A site built mostly from β-strands poses an awkward chemical problem. Strands can present oily side chains, charged groups and bare backbone within a few ångströms of one another, and a binder has to cover the first without stranding the others away from water. Our site lay on a PemK/MazF family toxin from a type II toxin-antitoxin system of Candidatus Microthrix sp., and our binder was a nanobody of 120 residues.

The target sequence, possibly a single domain of the protein: MIARGRIWWTRLDKVRPAVIVSSDDVCDLEFWQIHVAPITSAAWHEDFPASVPVRLVEVSSSSYVSTLDTQLVARSHLVEHIGQLSSVEMQAVDAALRSVLGL

The starting nanobody: QVKLQQSGGGLVQPGGSLRLSCAASESLTVSNLMGWYRQAPGNQRELVATITYGGITDYADSVKGRFTISRDNAKNTVYLQMNNLEPGDTAVYYCNLNLWSGSGGLFDYWGQGTQVTVSS

In silico complex, binder last:
Amino acid sequence: MIARGRIWWTRLDKVRPAVIVSSDDVCDLEFWQIHVAPITSAAWHEDFPASVPVRLVEVSSSSYVSTLDTQLVARSHLVEHIGQLSSVEMQAVDAALRSVLGL
Amino acid sequence: QVKLQQSGGGLVQPGGSLRLSCAASESLTVSNLMGWYRQAPGNQRELVATITYGGITDYADSVKGRFTISRDNAKNTVYLQMNNLEPGDTAVYYCNLNLWSGSGGLFDYWGQGTQVTVSS
């Protein structure tokens, strides 16, 4: 259940949904922390020039994975499992992460 | 569309207690986060407490040990028990529902607000 593409209620600035972006190999290392990207409905993502919004059909037209705001969290901050992004949605997240990171 | 109906609140002396309730108009069987925010005049709305559908709670530092959030999933209702109230707790308290619908995305609903006033 802790795996790349899984969505969890996650203890960040507040409890909010976030998608796991760590590789499955990292997720399998029980004591390693997990990189997550928060999911938000904030409309500023559409207008924020430094942000690379990811608008995914299955997440909603009003929801965004914030790839600029990836955070490293302890596994205990993964509070409650919500669901999973599709492979198409994760491919879009992958592309956004490569762009943000210059890869 | 989900509607949130709040009840409770009022005037209380310092050291007193109040219990706030918030009922959702629909069954909340999908993953969601319910919570309470408050706003005093001239201030931004601030988080007080949240609770997941599974019952996992989180609190603002200013209310830890004094406030308790709980929920009754059968009644689609969230509660805030506020003990040892202080004048600084005076605010309008808002119920919040953050609802994840897989294909529908993330929805954010607010109650109408309930005044809590702590004064002698």

Residues were numbered sequentially along each chain, without an antibody numbering scheme. Every structure and outcome here came from computer prediction, and none from an experiment. In each round, a script made one or two replacements in the working design, the best nanobody up to that point.

## Round 1: Gly54

We began in CDR2 with Gly54Arg. The glycine's backbone made a hydrogen bond to the target's Glu80.

Predicted affinity decreased. The arginine lay against Glu80, but the backbone bond was gone and no salt bridge took its place. Opposite charges might have looked like a natural match, yet the long side chain probably disturbed the loop's approach.

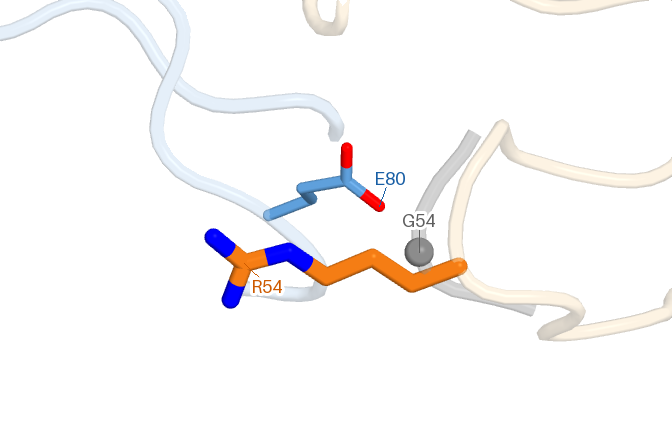
Gly54Arg beside the target's Glu80, with the old residue in gray, the new side chain in orange and target residues in blue. The close-ups each come from a single predicted structure, whose polar contacts are dashed; the description keeps to bonds found in a majority of the models.

## Round 2: Ser31 and Gly105

Next came Ser31His in CDR1 together with Gly105Gln in CDR3. The serine was hydrogen-bonded to the target's Trp9, while the glycine only grazed its Ser60 and Ser63.

The pair was predicted to destabilize the complex. His31 rested on the target's Ile82 without the bond to Trp9, and Gln105 stayed as peripheral as the glycine. The visible change was at 31, although this round could not divide the blame.

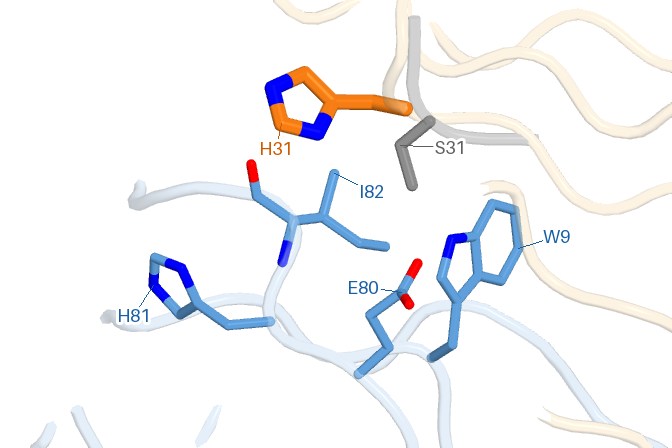
Ser31His near the target's Trp9, Glu80, His81 and Ile82.

## Round 3: Gly54 and Trp100

This round combined Gly54Ser with Trp100Leu. Gly54 had its backbone bond to Glu80, and Trp100, in CDR3, covered the target's hydrophobic Ile7, Ile39 and Ile82.

Predicted affinity fell sharply. The nanobody could no longer be placed with confidence, so there were no contacts to interpret and no way to single out either replacement.

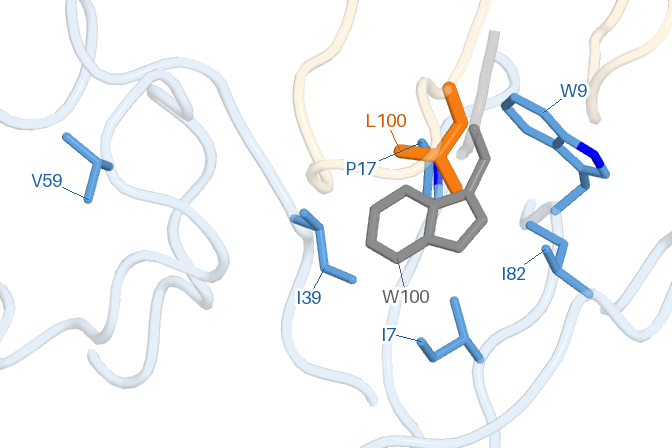
Trp100Leu among the target's Ile7, Trp9, Pro17, Ile39, Val59 and Ile82.

## Round 4: Leu106

Leu106Thr changed a CDR3 residue whose side chain sat against the target's Pro17 and whose backbone bonded to its Ser63.

The result was a decrease in predicted affinity. Threonine kept both interactions, so the contacts alone did not explain it. Plausibly, a shorter and more polar side chain covered the nonpolar proline ring less well.

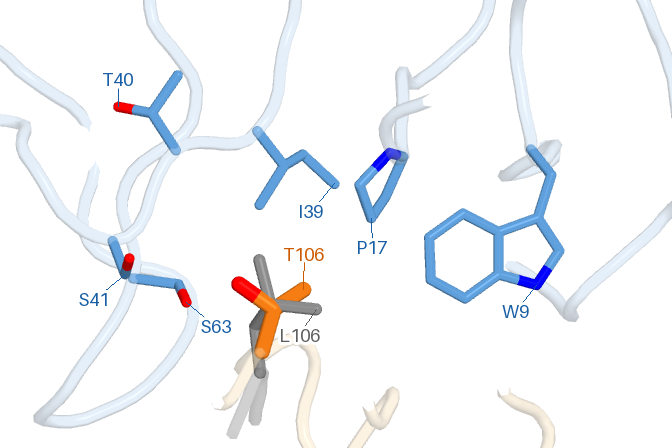
Leu106Thr with the target's Trp9, Pro17, Ile39, Thr40, Ser41 and Ser63.

## Round 5: Ser31

Ser31Met exchanged the small hydroxyl that bonded to the target's Trp9 for a long, nonpolar side chain.

This was predicted to destabilize the complex severely, and no reliable binding arrangement emerged. Taken with the histidine variant, it suggested that position 31 had little room for a larger residue.

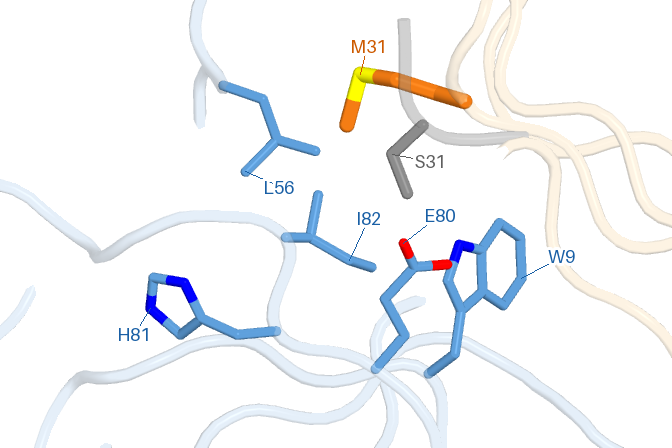
Ser31Met near the target's Trp9, Leu56, Glu80, His81 and Ile82.

## Round 6: Asn32

One step along CDR1 came Asn32Ile. The asparagine made only glancing contact with the target's Trp9.

Predicted affinity increased, and this became the working design. The isoleucine itself hardly touched Trp9, but the interface shifted around it. The nanobody's Val30 gained a backbone hydrogen bond to Trp9, and its Tyr53 gained one to Glu80. Meanwhile, the bonds from Ser31 to Trp9 and from Leu106 to Ser63 disappeared. The likely effect was indirect, with a β-branched residue favoring a better-fitting loop shape. Evidently the Ser31 bond was dispensable in this arrangement.

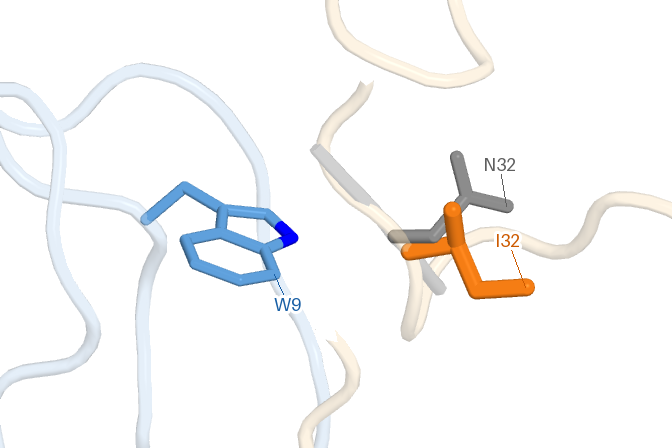
Asn32Ile beside the target's Trp9.

## Round 7: Asp58

Asp58His altered a CDR2 residue that formed a salt bridge with the target's Arg11 and leaned on its Val15.

Predicted affinity dropped steeply, leaving no trustworthy pose. Histidine is bulkier and carries no negative charge to offer an arginine, so loss of the salt bridge was the simplest explanation.

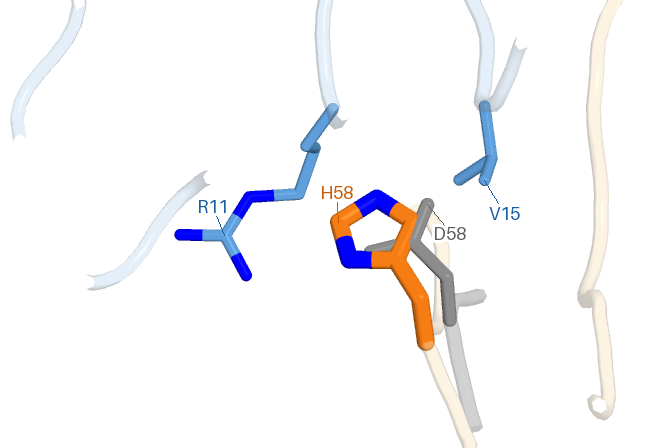
Asp58His with the target's Arg11 and Val15.

## Round 8: Phe107

Back in CDR3, Phe107Pro replaced a ring that merely brushed the target's Ser62.

The change was predicted to destabilize the complex greatly, and the nanobody's position became uncertain. So faint a contact could hardly account for that. Proline restricts the backbone and lacks an amide hydrogen, so it may have distorted the loop, or the phenyl ring may have been supporting the nanobody itself.

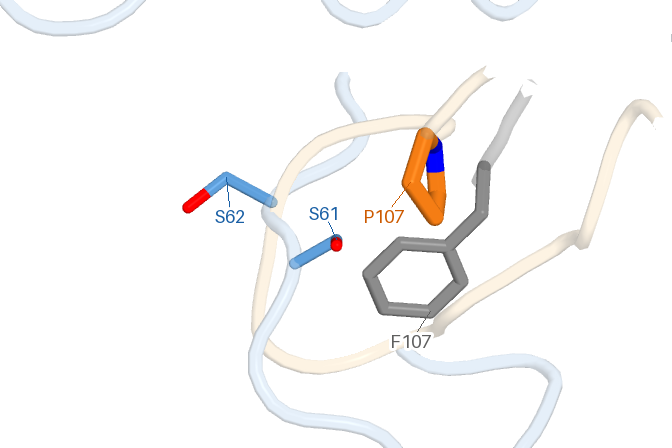
Phe107Pro near the target's Ser61 and Ser62.

## Round 9: Trp100

Trp100Leu now came alone, in the design carrying Ile32. Here the tryptophan touched the target's Ile7, Ile39, Val59, Ser63 and Ile82.

The replacement was predicted to stabilize the complex and was carried forward. Leucine kept only the contacts with Ile7 and Ile82, so broader coverage was not the reason. A compact aliphatic group may have settled more easily among the isoleucines than a rigid indole. In round 3 the same leucine had come with Ser54 and without Ile32, so its benefit seemed to depend on its surroundings.

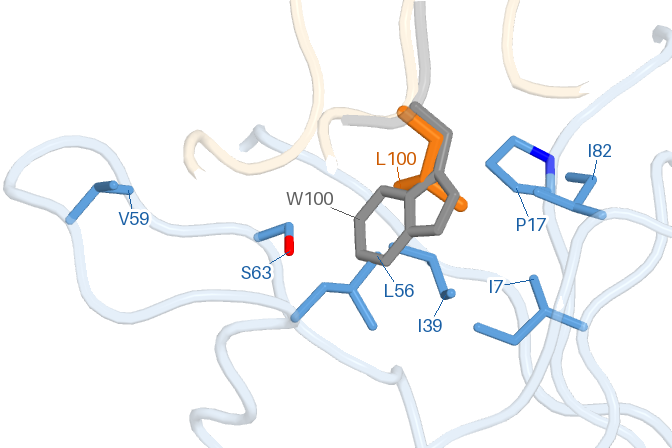
Trp100Leu among the target's Ile7, Pro17, Ile39, Leu56, Val59, Ser63 and Ile82.

## Round 10: Thr52

Thr52Tyr put an aromatic ring in CDR2, where threonine had nestled against the target's Glu80 and hydrogen-bonded to it.

There was a large decrease in predicted affinity. Tyrosine reached the target's Trp9, Val15, Val79 and Glu80, but the hydrogen bond was lost, and the nanobody's Asp58 came away from Val15. The ring probably crowded a spot suited to a small hydroxyl-bearing residue.

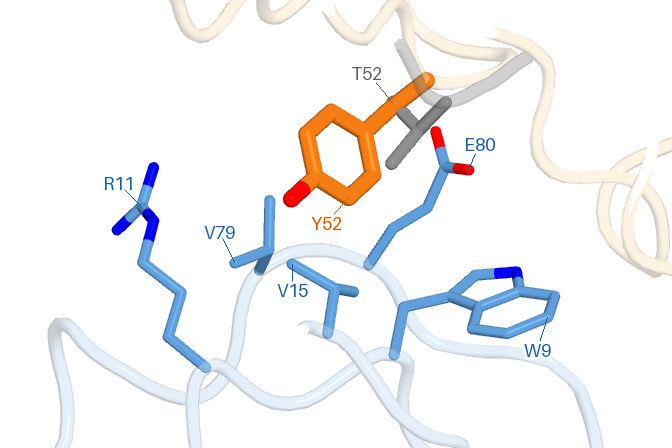
Thr52Tyr with the target's Trp9, Arg11, Val15, Val79 and Glu80.

## Round 11: Gly54

Gly54Ser was then tried by itself, with the glycine still bonding through its backbone to the target's Glu80.

Predicted affinity was essentially unchanged, and the working design kept glycine. Serine preserved the backbone bond and added a side-chain bond to Glu80. That extra bond may only have repaid the cost of taking both groups out of water.

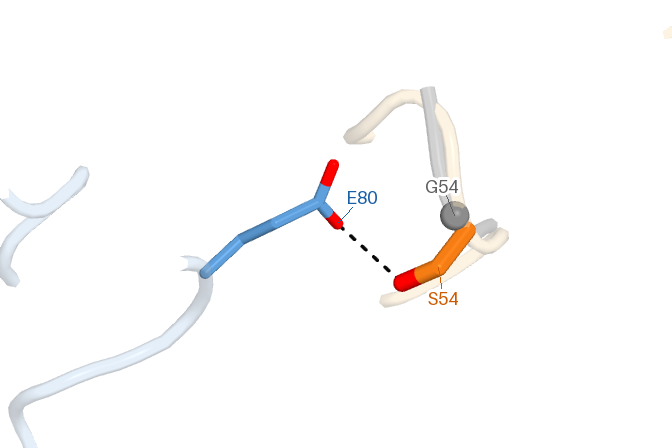
Gly54Ser beside the target's Glu80.

## Round 12: Thr50

Thr50Ile made a CDR2 residue larger and more hydrophobic. The threonine had been just within reach of the target's Val15.

This was predicted to destabilize the complex substantially. Isoleucine did press against Val15, and the nanobody's Leu106 regained its backbone bond to Ser63, but Asp58 lost its own contact with Val15. As in round 10, added bulk may have displaced a well-seated neighbor.

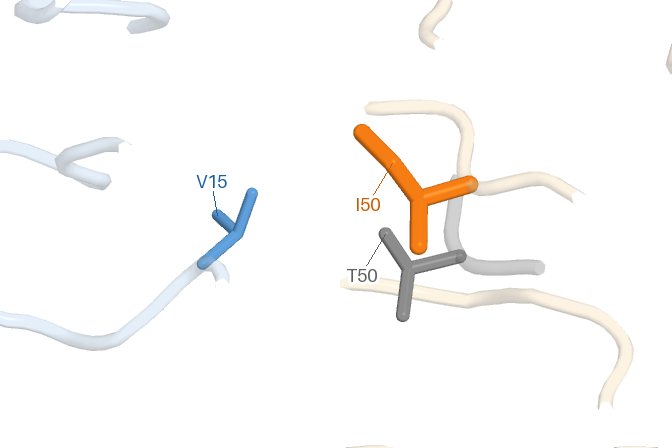
Thr50Ile beside the target's Val15.

## Round 13: Gly55

Gly55Asn changed a CDR2 glycine that only skimmed the target's Glu80.

Predicted affinity stayed about level, and the replacement was not kept. Asparagine made no lasting contact with the target and presumably faced solvent.

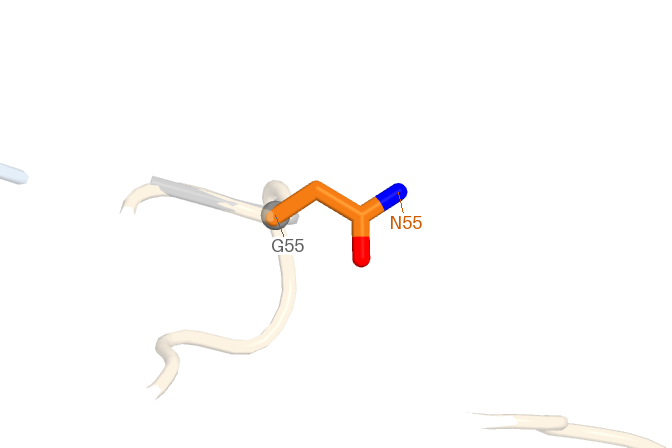
Gly55Asn, with no target residue close enough to be drawn.

## Round 14: Gly104 and Gly105

Two adjacent CDR3 glycines changed together, as Gly104Leu and Gly105Gln. In the working design, Gly104 lightly touched the target's Val57 and Val59, and Gly105 did likewise with Val59 and Ser63.

Predicted affinity rose, and both replacements were adopted. Leu104 lay against the target's Ile7 and Val59, with backbone bonds to Ser60 and Ser63, while Gln105 hydrogen-bonded to Ser61. Nearby, the nanobody's Leu100 gained contact with Pro17, and its Leu106 with Ser63. The loop now appeared to match both the hydrophobic patch and its serine-rich rim, and giving up flexible glycines may also have helped. Neither replacement was tested alone, so the credit belonged to the pair.

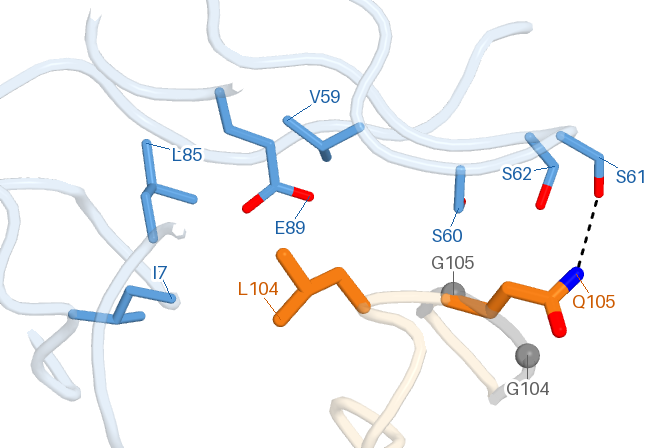
Gly104Leu and Gly105Gln near the target's Ile7, Val59, Ser60, Ser61, Ser62, Leu85 and Glu89, with the old binder laid onto the new pose.

## Round 15: Thr52 and Leu99

Thr52Tyr returned, paired with Leu99Arg in CDR3. Thr52 still touched and bonded to the target's Glu80, whereas Leu99 had no consistent target contact.

Together they lowered predicted affinity markedly. Tyrosine again spread over Trp9, Val15, Val79 and Glu80 without the hydrogen bond, and Arg99 found no steady partner. The nanobody's Asp58, Leu100 and Leu104 lost their respective contacts with Val15, Ile39 and Ile7. The pattern resembled round 10, though the arginine could have contributed.

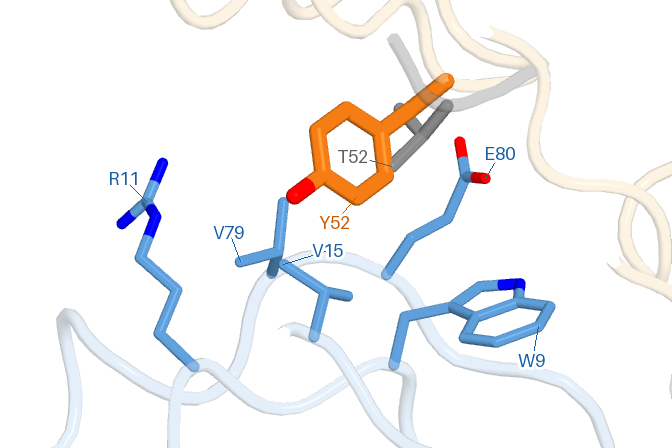
Thr52Tyr with the target's Trp9, Arg11, Val15, Val79 and Glu80.

## Round 16: Thr52

Thr52Tyr was made without Leu99Arg, again replacing the threonine that bonded to the target's Glu80.

It was predicted to destabilize the complex strongly, this time with no dependable pose. Tyrosine alone was therefore enough for a large loss in this design too, consistent with crowding and a missing hydrogen bond.

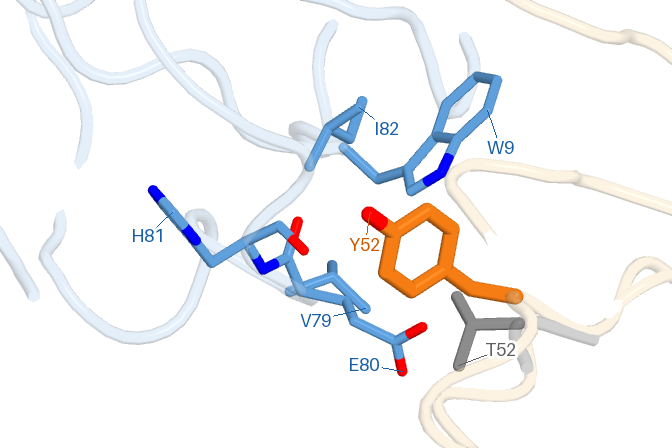
Thr52Tyr near the target's Trp9, Val79, Glu80, His81 and Ile82, with the variant laid onto the earlier design's pose.

## What the predictions favored

The best design was that of round 14, carrying Asn32Ile, Trp100Leu, Gly104Leu and Gly105Gln. Its predicted affinity was far above that of the start, although its modelled interface was only moderately confident.

The final nanobody: QVKLQQSGGGLVQPGGSLRLSCAASESLTVSILMGWYRQAPGNQRELVATITYGGITDYADSVKGRFTISRDNAKNTVYLQMNNLEPGDTAVYYCNLNLLSGSLQLFDYWGQGTQVTVSS

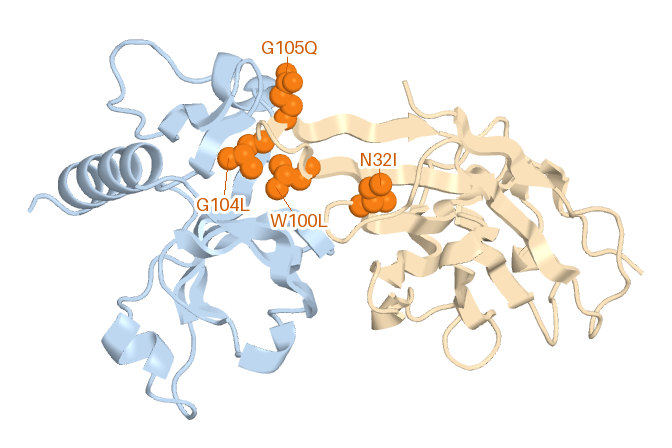
The whole final complex, with the target in pale blue, the binder in pale orange and the side chains that differ from the start as orange spheres.

In CDR3, the predictions favored leucines at 100, 104 and 106 over the target's Ile7, Pro17, Ile39, Val59 and Ile82. The neighboring target serines, 60, 61 and 63, were met by the backbone of Leu104 and by a polar Gln105.

In CDR2, they favored an acidic Asp58 opposite the target's Arg11, a small hydroxyl-bearing Thr52 at Glu80, and glycine or serine at 54 to preserve the backbone bond. Ile56 covered the target's Val79. In CDR1, Leu33 covered the target's Trp9 and Val15, while isoleucine at 32 seemed to help by shaping the loop.

The things to avoid were added bulk at 31, 50 and 52, arginine at 54, loss of the charge at 58, threonine at 106 and proline at 107. In these predictions, the target rewarded aliphatic side chains on its hydrophobic patch and small, well-placed polar partners for its charged residues.